Editing a minibinder against a halobacterial HMA domain

A lone isoleucine sat on a helix of the target, an HMA domain-containing protein from Halobacteria, in a site lined with small residues, acidic side chains, an arginine and a tyrosine. Every structure and binding outcome here came from computation, and none was measured.

Target sequence: MVTKLRVRGMGCDGCVDIVSGALSEASGAGDVDVDLASGEATVEGDVDPDELVGKVERAGYEAEVTGAEPVSDDDEE

Starting binder, 94 residues: SEEEEYFYRKGLENIPEEVAEELIDILRELRENNERYREMIDILIEAAEEIKENGKVDMDKVYEKLKERVSLEEADLGMHLLPRIALRALAEFS

The two are predicted to dock like this:
Amino acid sequence: MVTKLRVRGMGCDGCVDIVSGALSEASGAGDVDVDLASGEATVEGDVDPDELVGKVERAGYEAEVTGAEPVSDDDEE
Amino acid sequence: SEEEEYFYRKGLENIPEEVAEELIDILRELRENNERYREMIDILIEAAEEIKENGKVDMDKVYEKLKERVSLEEADLGMHLLPRIALRALAEFS
């Protein structure tokens, strides 16, 4: 599962580091990528999108979910 | 925003003890997740402890401590973070 977020308030590389750390703290978070220029972040893993937003906002930034791609459900058949 | 800059320049004043405790908790979490910025964040925690005891802190004094112990880039990051996290902590109790 990959969750995509828009993050606002990042003005420098240090801000990216803070946001990356916050996102990595979420339960089930795998690889985290944060792009300063676009303000976009991606988080791999089965993570509650509301937890991701909360972690970023708790660190003093703004976040919203812009997309999520769930892993295919193997139990459908 | 202009309100955040005003709040920042005047210092953090009249902060309830419970809000200061939340600010400290947030800063400790940031410290655990950001090993690179450990010393900068420790200085911010010291400032939050002062807020807890006195309801306020002198932001110019915080900046001077940061500039003495960390790079200018880290000092600026700390001055960016402290008021914004304090505002988030305050919002949790409003």

The binder met the site with helix 2, the following loop and helix 5. Each design was compared with the parent sequence, the best so far, and only improvements were carried forward. Residues are the binder's unless assigned to the target.

The first design put glutamate in place of Asn33 and proline in place of Glu35. Relative to the starting sequence, predicted affinity was raised, and both edits were kept. On helix 2, residue 33 lost its hydrogen bond to target Glu25 but still lay against it and now reached target Gly21. Loop residue 35 made no lasting contact either way, though proline may have stiffened the loop.

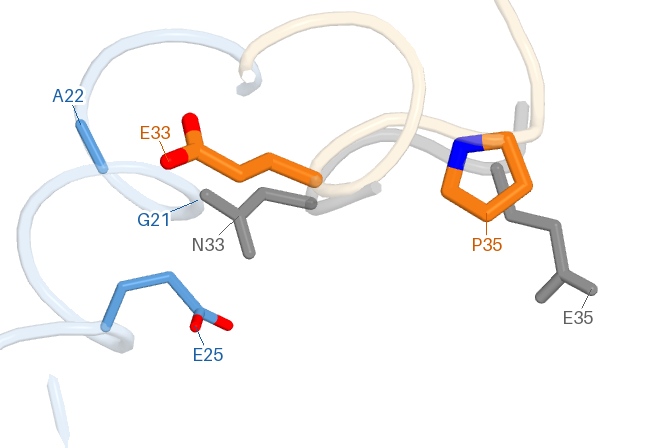
Glutamate in place of Asn33 and proline in place of Glu35 (old side chains gray, new orange), with target Gly21, Ala22 and Glu25 (blue). Each close-up shows one of several predicted models, with close polar atoms joined by dashes; the text goes by what most predictions agree on, which may be fewer bonds.

Glutamine in place of Glu22 and isoleucine in place of Arg84 brought a predicted loss in complex formation. On helix 5, either residue 84 touched target Gly60. On helix 2, neutral Gln22 gave up the salt bridge to target Arg58, the likelier cost.

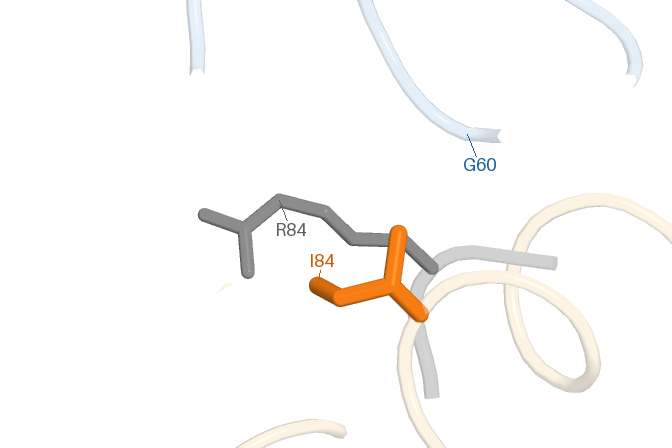
Isoleucine in place of Arg84, with target Gly60.

When glutamate in place of Asn34, isoleucine in place of Leu77 and lysine in place of Arg88 were introduced, predicted binding declined sharply. The binder docked differently. On helix 5, residue 77 left target Gly14, Cys15 and Ile18 for a backbone hydrogen bond with target Glu25, while residue 88 moved from target Glu57 and Arg58 to target Asp17. The loop's Glu34 hydrogen-bonded to target Tyr61.

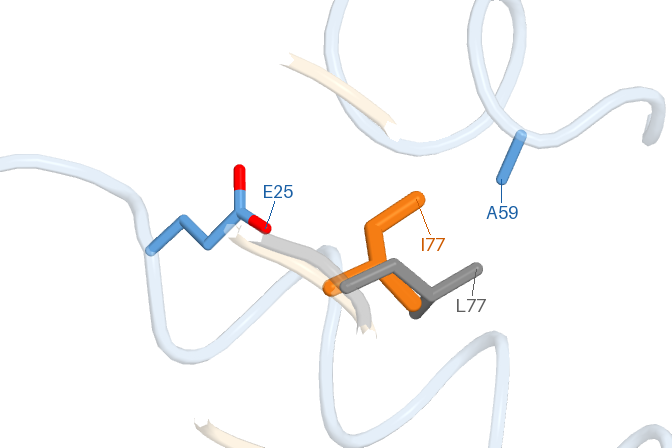
Isoleucine in place of Leu77, with target Glu25 and Ala59 and the old binder overlaid on the new pose.

Next came methionine in place of Leu81 and lysine in place of Ile85. Computed affinity was greatly lowered, and no reliable docking emerged. The original helix 5 pair had covered target Ile18, Tyr61 and Ala59, a largely nonpolar surface probably ill suited to lysine's charge.

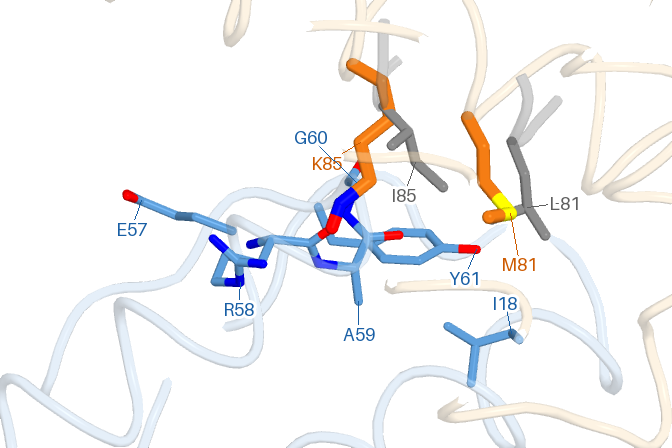
Methionine in place of Leu81 and lysine in place of Ile85, with target Ile18, Ala59 and Tyr61.

Serine in place of Glu33, phenylalanine in place of Ile41 and leucine in place of Ile85 brought a predicted gain, and all joined the parent sequence. From helix 3, Phe41 reached target Ile18 where isoleucine had made no steady contact, plausibly extending the hydrophobic interface. Ser33 and Leu85 kept their predecessors' partners, and Arg84 settled against target Tyr61. Removing a negative charge beside target Glu25 may also have helped.

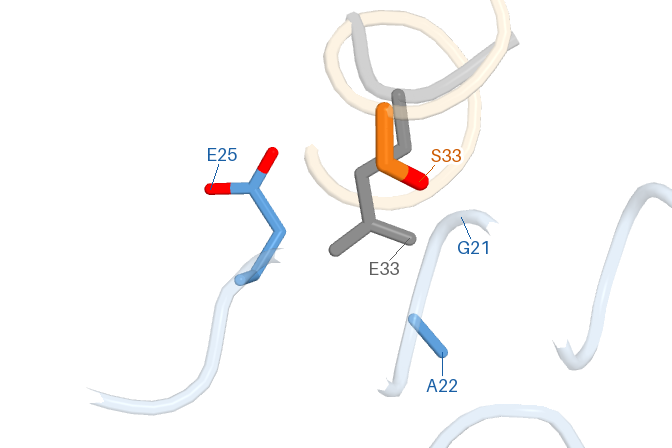
Serine in place of Glu33, with target Gly21, Ala22 and Glu25.

When lysine in place of His80 and methionine in place of Arg84 were introduced, modelled binding declined. Helix 5 lost two hydrogen bonds, from His80 to target Tyr61 and from Arg84 to the backbone of target Gly60. Met84 rested on both target residues, apparently a poor substitute, and Lys80 only grazed target Gly11 and Cys12.

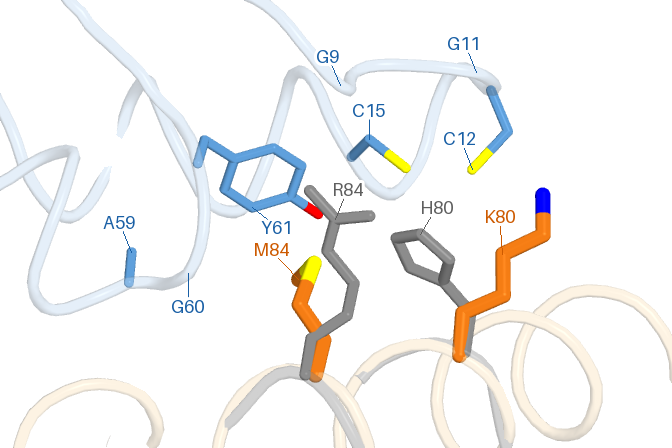
Lysine in place of His80 and methionine in place of Arg84, with target Cys12, Gly60 and Tyr61.

Another design put tyrosine in place of Glu22 and histidine in place of both Arg36 and Tyr37. Predicted affinity was lowered. Tyr22 offered target Arg58 a hydrogen bond instead of a salt bridge. In the loop, His36 lost the salt bridge to target Asp17, while His37 kept tyrosine's hydrogen bond there without its packing. Poorer charge pairing probably contributed.

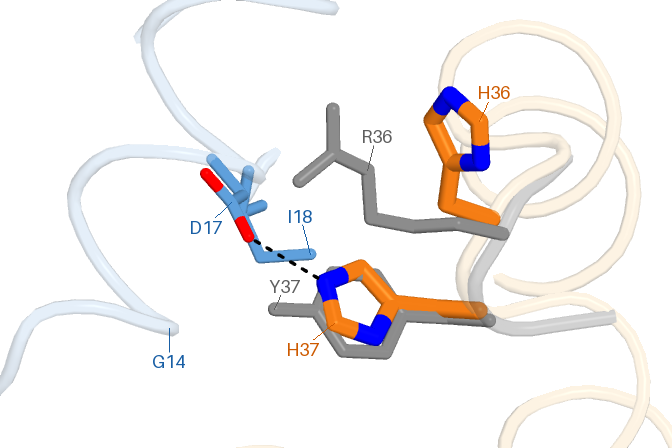
Histidine in place of both Arg36 and Tyr37, with target Gly14, Asp17 and Ile18.

Asparagine in place of Asp25 and histidine in place of Tyr37 brought a computed loss in complex formation. His37 again hydrogen-bonded to target Asp17 without lying against it, suggesting that the larger ring mattered. On helix 2, residue 25 lost its faint touch on target Arg58, and Glu29 stopped packing there.

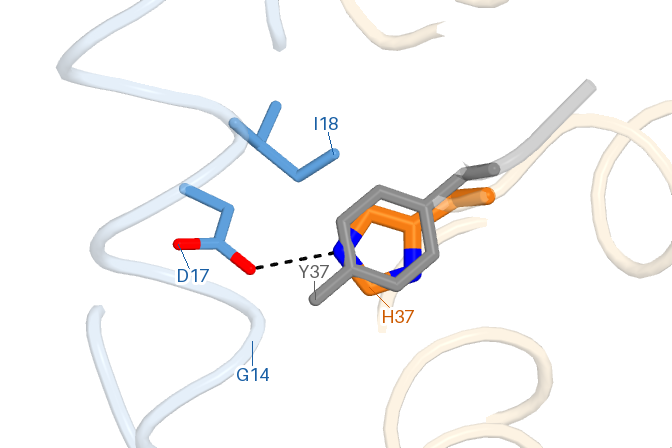
Histidine in place of Tyr37, with target Gly14, Asp17 and Ile18.

When leucine in place of Phe41 and isoleucine in place of both Leu85 and Leu87 were introduced, predicted binding declined steeply. Leu41 fell short of target Ile18, Ile85 only brushed target Arg58 and Ala59, and residue 87 stayed out of contact. Glu29, Leu30 and Arg84 also lost packing. The looser fit seemingly outweighed a new salt bridge from Arg88 to target Glu57.

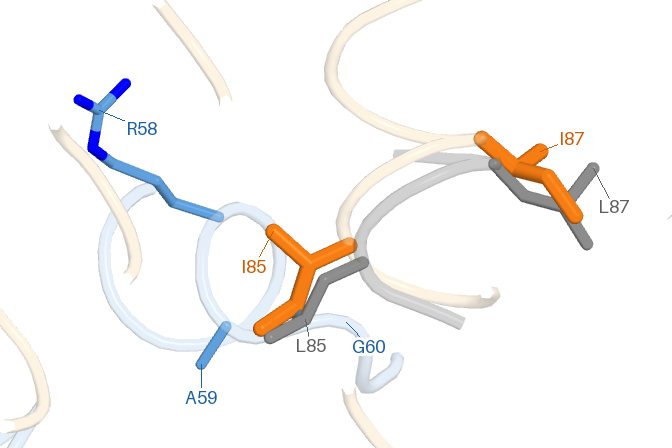
Isoleucine in place of both Leu85 and Leu87, with target Arg58, Ala59 and Gly60.

Next came proline in place of Glu2 and glutamate in place of Asp60. Predicted affinity was raised, and both edits were kept. Neither position, on helices 1 and 4 respectively, held the target before or after, so the contacts did not explain the gain.

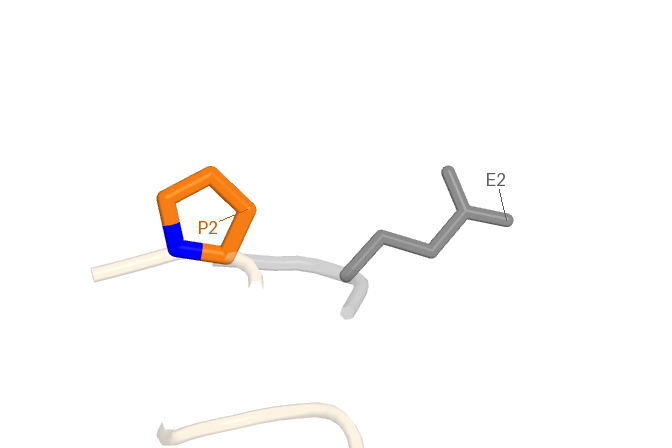
Proline in place of Glu2, with the old binder overlaid on the new pose and no target residue nearby.

Leucine in place of Ser33, arginine in place of Tyr37 and methionine in place of Leu77 brought a large predicted loss. Leu33 kept serine's partners, Met77 added target Cys12, and Arg37 formed a salt bridge with target Asp17. However, residue 37, Leu30 and Leu81 all came off target Ile18, which probably cost more than the additions supplied.

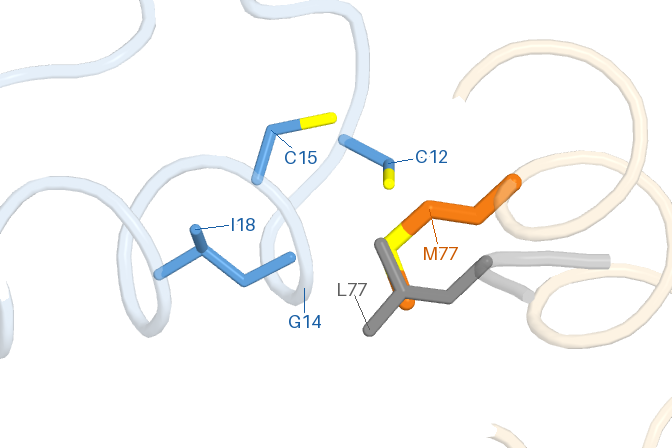
Methionine in place of Leu77, with target Cys12, Gly14, Cys15 and Ile18.

When arginine in place of Asn34, valine in place of Leu77 and lysine in place of His80 were introduced, modelled binding declined sharply. Arg34 traded packing on target Ile18 for backbone hydrogen bonds and a salt bridge to target Glu25. The shorter Val77 retained only target Gly14, Lys80 lost target Cys15 and Tyr61, and Leu30 and Leu81 left target Ile18. New polar contacts apparently could not replace that packing.

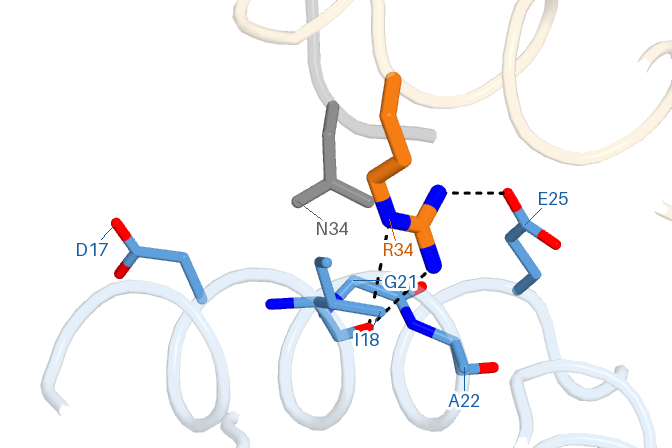
Arginine in place of Asn34, with target Ile18, Gly21, Ala22 and Glu25.

Another design put asparagine in place of Ser33 and lysine in place of Arg36. Relative to the parent sequence, computed affinity was lowered. Both positions kept their contacts, but His80 and Arg84 lost their holds on target Tyr61, so the cost may have been indirect.

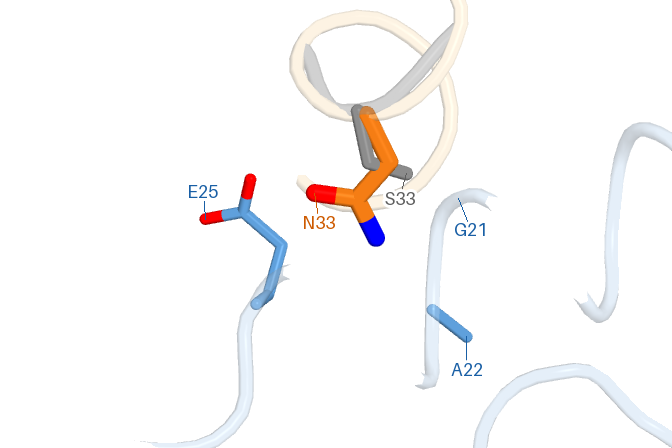
Asparagine in place of Ser33, with target Gly21, Ala22 and Glu25.

Tyrosine in place of Asp25 and asparagine in place of Phe41 brought a large predicted loss. Tyr25 leaned on target Arg58, which aspartate had only grazed, but small, polar Asn41 missed target Ile18, and His80 lost its hydrogen bond to target Tyr61. As with Leu41, removing the ring was a likely cause.

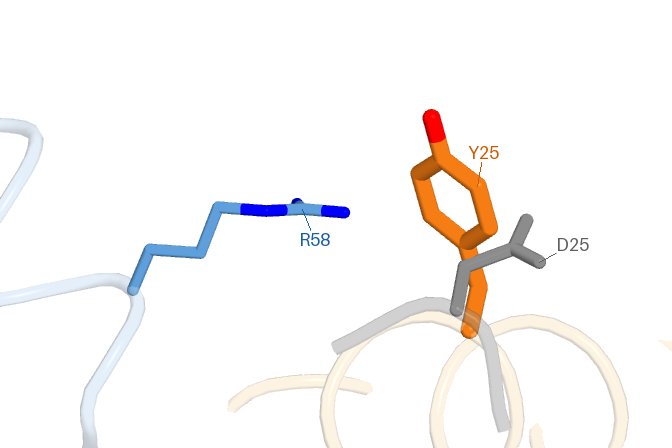
Tyrosine in place of Asp25, with target Arg58.

When lysine in place of Leu30 and aspartate in place of Leu85 were introduced, predicted binding declined. On helix 2, Lys30 still covered target Ile18 and Ala59, adding a hydrogen bond to the latter's backbone. Asp85 scarcely reached that alanine, whose methyl group probably made a poor partner for a carboxylate. Ile26, Tyr37 and His80 also lost contacts.

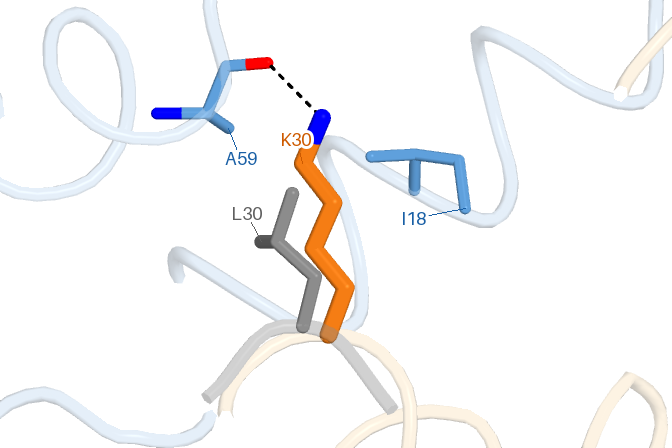
Lysine in place of Leu30, with target Ile18 and Ala59.

Next came glutamate in place of Ser33, isoleucine in place of Leu77 and lysine in place of Arg84. Predicted affinity was greatly lowered. Glu33 lost target Gly21, and residue 84 shifted its hydrogen bond from target Gly60 to the backbone of target Gly9. Ile77, like valine, retained only target Gly14, suggesting that branching near the backbone fitted poorly. Leu30 and Leu81 again left target Ile18.

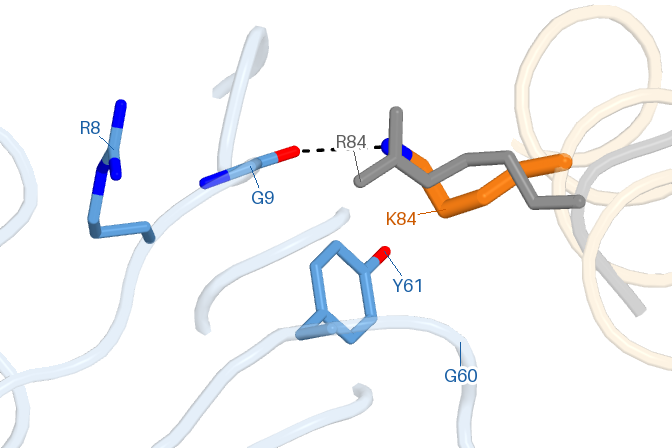
Lysine in place of Arg84, with target Gly9, Gly60 and Tyr61.

The best design carried Pro2, Ser33, Pro35, Phe41, Glu60 and Leu85. It was predicted to bind far better than the start, with a confidently modelled interface.

Final sequence: SPEEEYFYRKGLENIPEEVAEELIDILRELRESNPRYREMFDILIEAAEEIKENGKVDMEKVYEKLKERVSLEEADLGMHLLPRLALRALAEFS

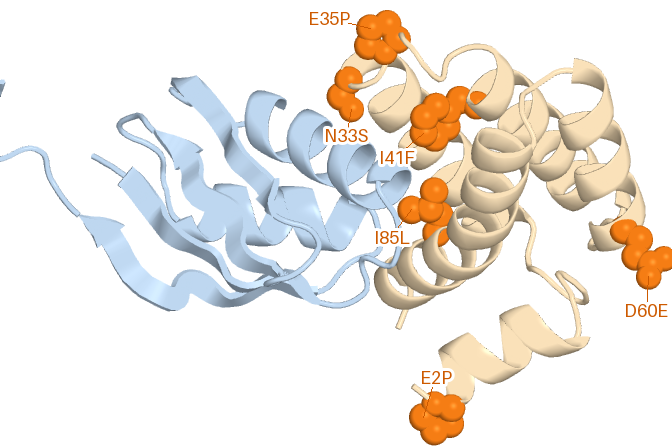
The final complex, with the target pale blue, the binder pale orange and side chains that differ from the start as orange spheres.

Because edits always came in groups, preferences at single positions remained inferences. The predictions favored enclosing target Ile18 with leucines at 30, 77 and 81 and aromatic rings at 37 and 41, with Leu85 on target Ala59 and a small, neutral Ser33 beside target Gly21 and Glu25. Around that core, they favored hydrogen bonds from His80 and Arg84 to target Tyr61 and Gly60, acidic residues at 22 and 29 facing target Arg58, and Arg36 facing target Asp17. They disfavored designs with isoleucine, valine or methionine at 77, a smaller side chain at 41, a charge at 85, or new polar contacts gained at the expense of packing on target Ile18.